# Mutating a helical minibinder against a Bacteroidales single-stranded DNA-binding protein

The starting design was a 67-residue helical minibinder that laid its first helix across the β-strands of its target, a single-stranded DNA-binding protein from Bacteroidales. All structures and binding outcomes here were predicted from models of the interface, not measured.

Target sequence: MDRSLNRIELRGNVGQDARINKVGENTVARFNVATNETYKDRSGNLKEETTWHTVTAWNGKGMPDFARIKKGVCVYVLGRLRQNRYTNAEGEEKVFYEVLASRVSLEEP

Starting design: DEEEEEEEEEEKMPFAISIIRDLMRRAKNKKERKKAARELKDFVRENEFSEPNKAELFELINERKNQ

Folding the sequences together gives this model.
Amino acid sequence: MDRSLNRIELRGNVGQDARINKVGENTVARFNVATNETYKDRSGNLKEETTWHTVTAWNGKGMPDFARIKKGVCVYVLGRLRQNRYTNAEGEEKVFYEVLASRVSLEEP
Amino acid sequence: DEEEEEEEEEEKMPFAISIIRDLMRRAKNKKERKKAARELKDFVRENEFSEPNKAELFELINERKNQ
């Protein structure tokens, strides 16, 4: 493979209203999306696991009005997975992952 | 209440780091890096970060401006 692939698609529900900031002429939003997965345990019982995904989206093509990204809204997200690192004030290294969105769509329930 | 504030504070740093990273990557030359740095510093000042975290964010902005 001569080129890497990094592509994430999510469909799920927003956990809290999006945090929205302006930086210069740009607008950026951050929100969490819950996705659910059902499986059977060793006893055959149906179980559900929820995964929370942090999404960062900049205004532009393929983006809705960020103010509409409210708790509970169903969204589709296309983007890529990104790792960030920083050292906090206590000297601890922190690693976090996010989806950097290229497209966010609000979907009907 | 205090637990919700601590969680919001913890999420502000990752968000700020993502913003700084993205805007500095968009800057294609020294002039654009200087503009982005100014805008990012304003963003940091306009959001209530602790003094140690603000200092770290300013340092990150300056480091990337000079690269």

Along binder helix 1, Met13, Pro14 and Ile17 covered the target's Tyr86 and Phe96, while Phe15, Ile19 and Leu23 lay over a surface including the target's Val23, Val28 and Trp58. Binder Ser18, Arg21 and Asp22 supplied hydrogen bonds and a salt bridge. Further along the binder, Glu39, Phe43 and Asn47 met the target between Asn21 and Gly24. Each mutation was made in the parent sequence, meaning the best binder design up to that point.

## N53T

Binder Asn53, in helix 3, only grazed the target's loop residue Ala89. The N53T variant was predicted to bind neither more strongly nor more weakly than the starting design, which remained the parent sequence. Thr53 made no lasting contact, suggesting that the position contributed little. Small packing gains elsewhere came with the loss of a hydrogen bond from binder Arg26 to target Asn26.

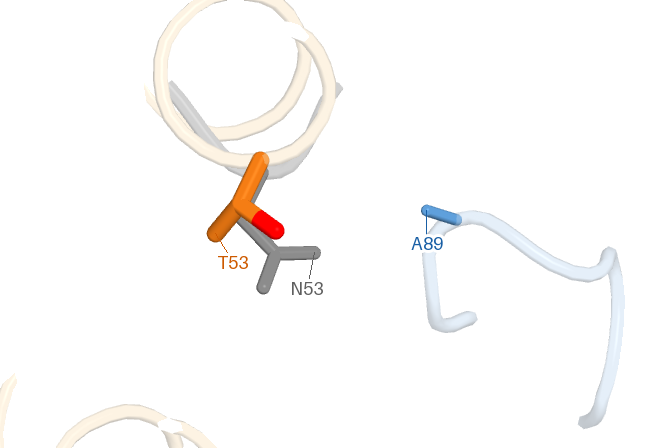
N53T near target Ala89, with the old side chain in gray, the new one in orange and target residues in blue. Here and below, any dashes link polar atoms that lie close in one sampled model; the description keeps to bonds found in a majority of the models.

## E56L

Binder Glu56, also in helix 3, brushed the target's Thr87, Asn88 and Ala89. After E56L, the modeled interface was plausibly more stable, and this variant became the parent sequence. Leu56 settled against target Asn88 and Ala89, where a strand ran into a loop. Leucine probably suited the spot because it can pack closely without the cost of stripping water from a carboxylate.

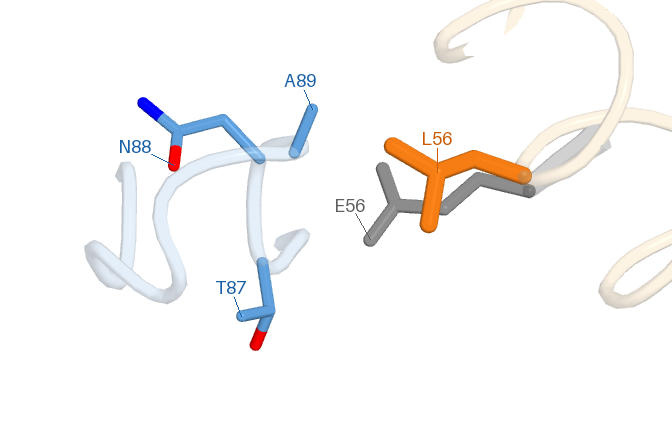
E56L beside target Thr87, Asn88 and Ala89.

## F43R

Binder Phe43, in helix 2, rested on the target's Asn21 and Val23. The prediction for F43R read as a probable large loss in affinity, and the mutation was dropped. Arg43 still touched target Val23 and hydrogen bonded to Asn21 and the Lys22 backbone. However, binder Ile19, Glu39 and Asn47 lost their respective contacts with target Val23, Gly24 and Asn21. The new hydrogen bonds apparently could not replace a ring that helped seat the surrounding residues.

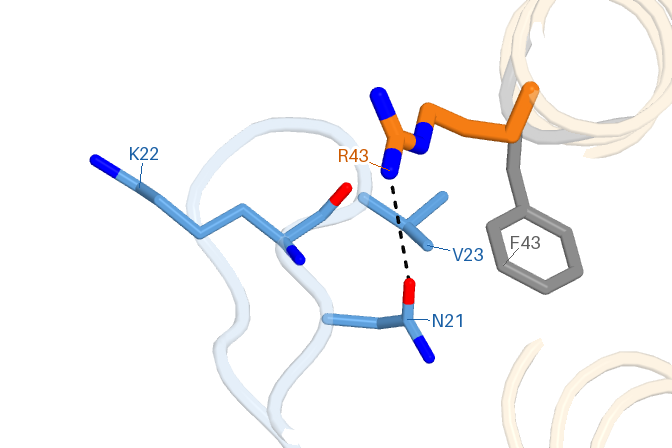
F43R with target Asn21, Lys22 and Val23.

## S18G

In the parent sequence, Ser18 of helix 1 hydrogen bonded to the target's Arg30, Asn84 and Glu98. In the computed complex, S18G was an affinity-reducing change, so serine stayed. Gly18 made only faint contact with target Arg82, Asn84 and Glu98. Removing the hydroxyl likely deprived this polar patch of a partner, and glycine's flexibility may also have been unfavorable within a helix.

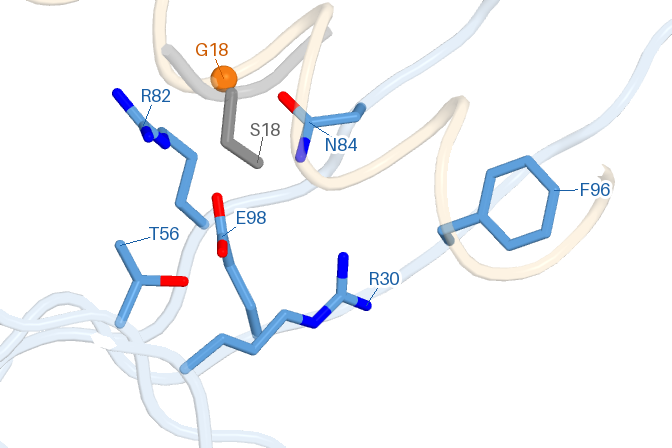
S18G among target Arg30, Arg82, Asn84 and Glu98.

## F43I

F43I replaced the binder ring lying on target Asn21 and Val23 with a branched aliphatic side chain. Predicted binding strength seemed far lower than for the parent sequence, and phenylalanine was retained. Ile43 reached only target Val23, and binder Glu39 and Asn47 again lost their contacts. Since both arginine and isoleucine fared badly, the position probably depended on the ring's broad, flat shape, with hydrophobicity alone being insufficient.

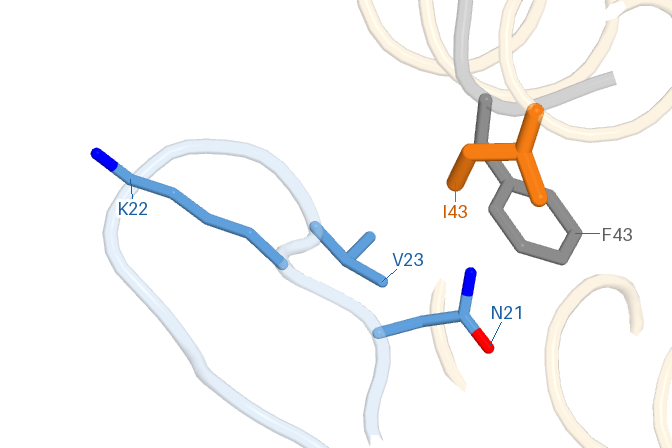
F43I with target Asn21, Lys22 and Val23.

## F15R

Binder Phe15, in helix 1, lay against the target's Arg19, Val28, Ala29 and Arg30. With F15R, predicted binding held, and the parent sequence was unchanged. Arg15 ran alongside target Arg19 and Arg30 and hydrogen bonded to Asn21, while binder Ser18 gained a hydrogen bond to target Arg82. These gains may have offset the reduced packing, the like charge near target Arg19 and the loss of binder Asn47's hydrogen bond.

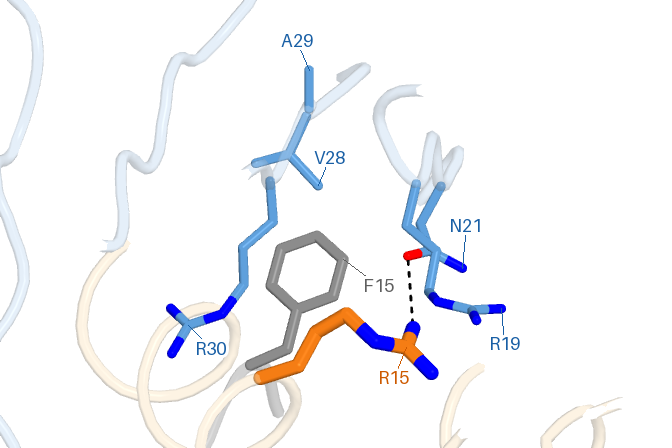
F15R with target Arg19, Asn21, Val28, Ala29 and Arg30.

## I17M

Binder Ile17, in helix 1, contacted the target's Tyr86 and Phe96. The I17M variant was expected to be neither a stronger nor a weaker binder than the parent sequence and was not kept. Met17 touched the same rings, which suggested that either nonpolar side chain could cover this aromatic patch.

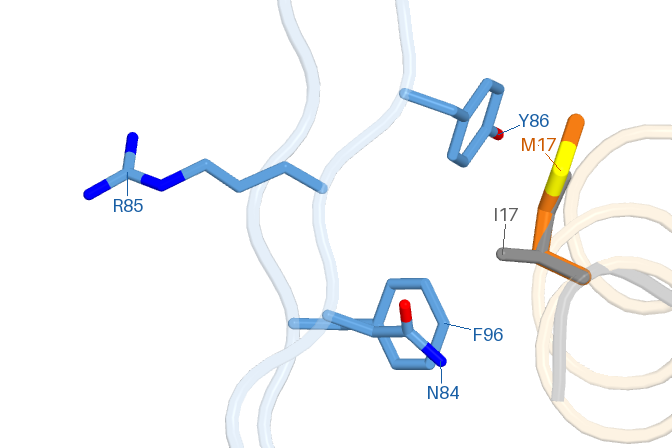
I17M with target Asn84, Arg85, Tyr86 and Phe96.

## K12R

Binder Lys12, in helix 1, only just reached the target's Arg19. After K12R, the modeled interface was plausibly as stable as before, and lysine stayed. Arg12 leaned against target Arg19, bringing positive charges together. Any benefit from the added packing may have been canceled by repulsion.

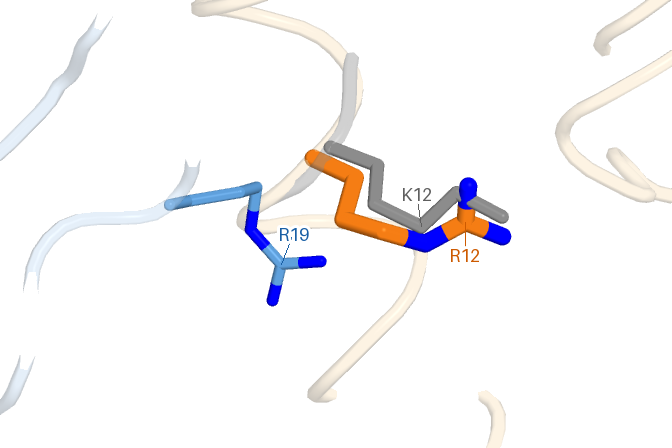
K12R next to target Arg19.

## P14Q

Binder Pro14 sat within helix 1, against the target's Phe96. The prediction for P14Q pointed to a probable gain in affinity, and the mutation joined E56L in the parent sequence. Gln14 preserved the contact with target Phe96 and added a hydrogen bond to target Arg30. That bond was a likely source of the gain. Glutamine also restores the backbone NH that proline lacks, which may have favored the helix.

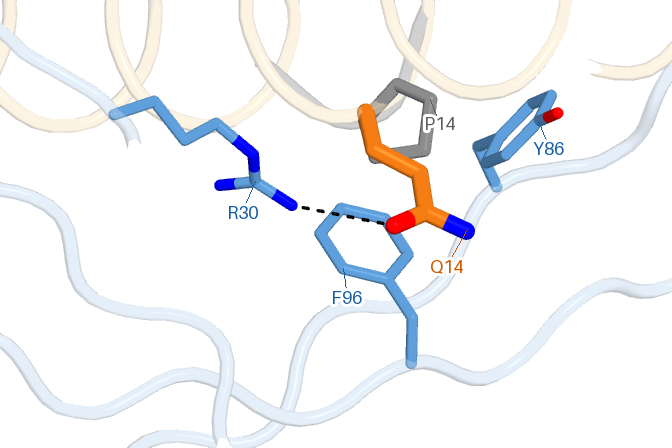
P14Q with target Arg30, Tyr86 and Phe96.

## E39D

Binder Glu39, in helix 2, lay against the target's loop residue Gly24. In the computed complex, E39D was an affinity-neutral change and was not adopted. Asp39 kept both the contact and the negative charge, so the extra length of glutamate appeared unimportant.

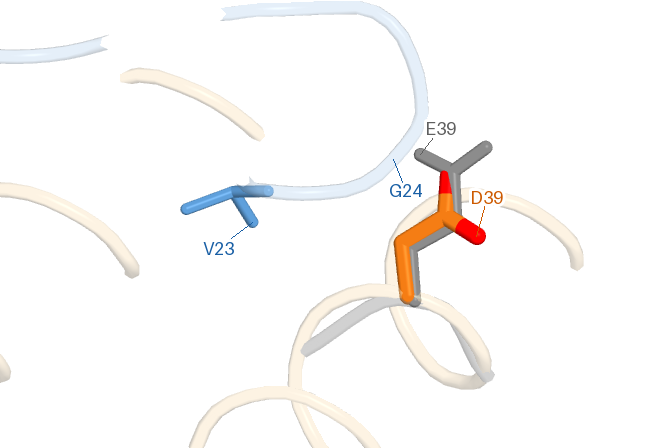
E39D beside target Val23 and Gly24.

## K12R in the P14Q+E56L background

With Gln14 now in the parent sequence, binder Lys12 still only skimmed the target's Arg19. Predicted binding strength for K12R seemed level with the parent sequence, which was left alone. Arg12 again placed its charge near target Arg19, and this time binder Glu8 lost its salt bridge to that residue. The contacts did not explain why this carried no evident cost.

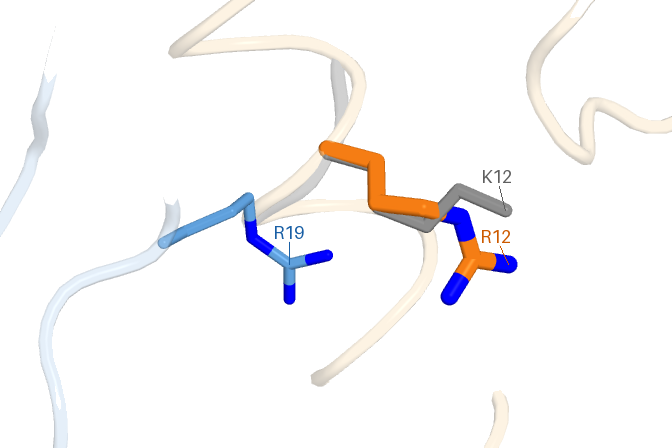
K12R and target Arg19.

## P52K

Binder Pro52, in helix 3, made glancing contact with the target's Ala89. Predicted binding held steady with P52K, and the mutation was not carried forward. Lys52 rested more fully on target Ala89, but a flexible side chain meeting so small a residue probably buried little extra surface.

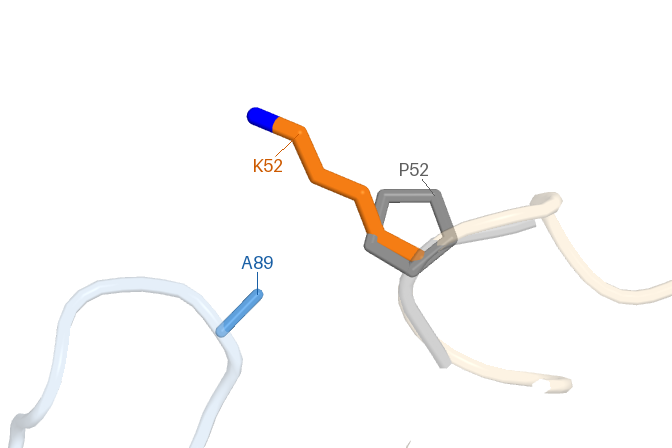
P52K near target Ala89.

## M13Q

Binder Met13, in helix 1, leaned on the target's Tyr86. The M13Q variant was predicted to bind about as strongly as the parent sequence, so methionine remained. Gln13 largely withdrew from target Tyr86, while binder Gln14 came into contact with that ring. The neighbor may have made up for the lost packing.

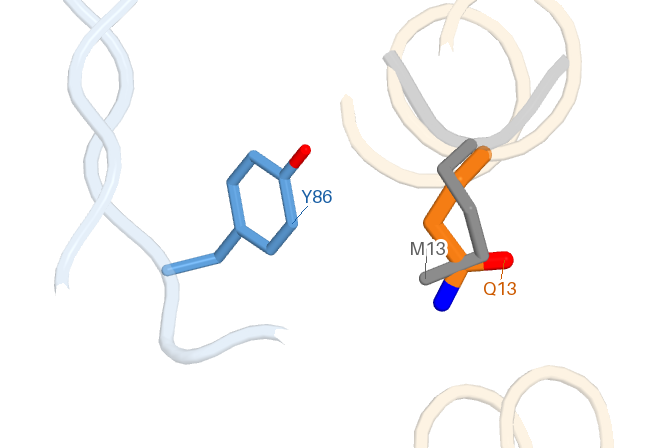
M13Q beside target Tyr86.

## N47E

Binder Asn47, in the loop after helix 2, hydrogen bonded to the target's Asn21. The modeled interface after N47E was plausibly no more or less stable, and the mutation was set aside. Glu47 bonded to the same residue. Both side chains can accept a hydrogen bond from an amide, which likely made them interchangeable here.

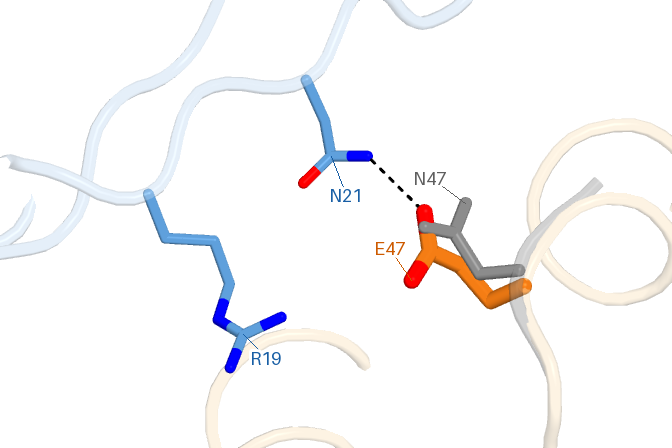
N47E with target Arg19 and Asn21.

## S50F

Binder Ser50, in the loop before helix 3, had no persistent contact with the target. The prediction for S50F suggested no real difference in affinity, and serine stayed. Phe50 found no partner either, although binder Pro52 settled against target Ala89. The added ring presumably lay too far from the target to help.

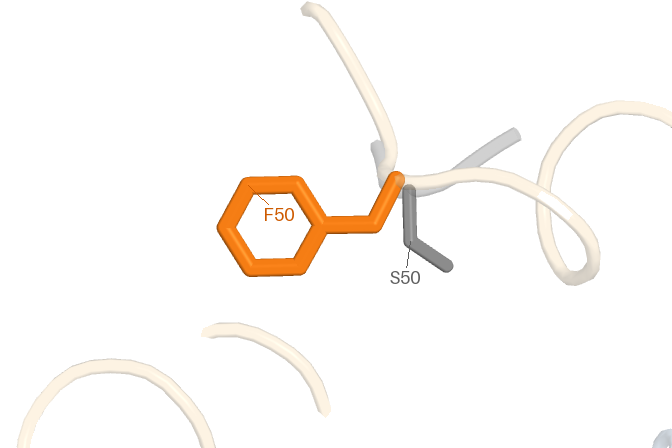
S50F, with no target residue close enough to be drawn.

## E51P

Binder Glu51, early in helix 3, did not steadily engage the target. E51P was computed to be affinity-neutral and was not retained. Pro51 also stayed clear of the interface. Proline is often tolerated in the first turn of a helix, which may explain why it did no apparent harm.

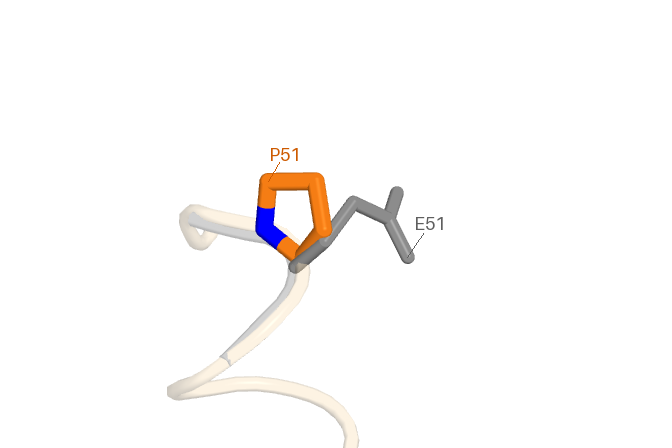
E51P, with no target residue within drawing distance.

## R26F

In the parent sequence, Arg26 of helix 1 lay against the target's Trp58. Predicted binding strength for R26F seemed on a par with the parent sequence, and arginine was kept. Phe26 met the same target residue. A guanidinium group and a phenyl ring can both lie against tryptophan, so one contact was probably traded for another of similar worth.

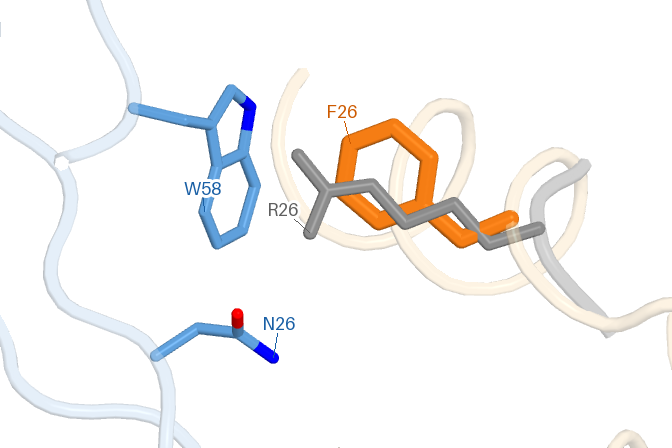
R26F with target Asn26 and Trp58.

## P14Q+E56L

The best design overall carried P14Q+E56L. It was predicted to bind far better than the starting design, and its interface was modeled with confidence.

Final design: DEEEEEEEEEEKMQFAISIIRDLMRRAKNKKERKKAARELKDFVRENEFSEPNKALLFELINERKNQ

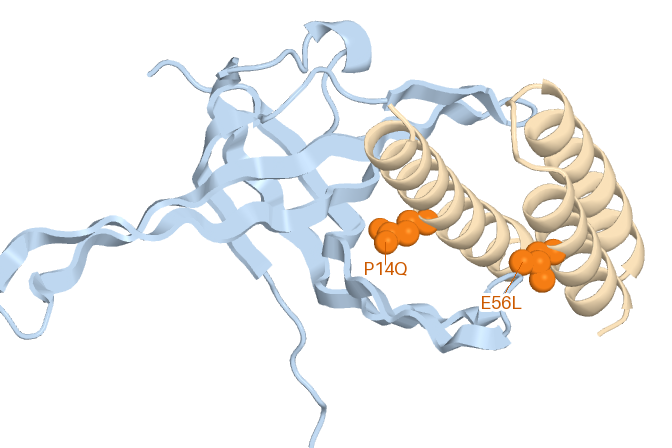
The whole final complex, with the target in pale blue, the binder in pale orange and the P14Q+E56L side chains as orange spheres.

## What the predictions favored for this target

The predictions favored a first helix combining nonpolar packing with well-placed polar groups. Binder Ile17 covered target Tyr86 and Phe96, and binder Ile19 and Leu23 covered target Val23 and Trp58. Among these, binder position 18 did better with a hydroxyl able to reach target Glu98, and position 14 with glutamine, which bonded to target Arg30 while touching Phe96. Binder Arg21 and Asp22 added polar links to target Arg82, Gln83, Asn84 and Trp58, although binder positions 19 and 21 to 23 were never varied.

Beyond that helix, the models favored phenylalanine at binder position 43, over target Asn21 and Val23, and leucine at position 56, against target Asn88 and Ala89. The mutations to avoid were arginine or isoleucine at 43 and glycine at 18. Placing arginine beside target Arg19, exchanging side chains that made the same contact, and altering positions away from the interface brought no predicted gain.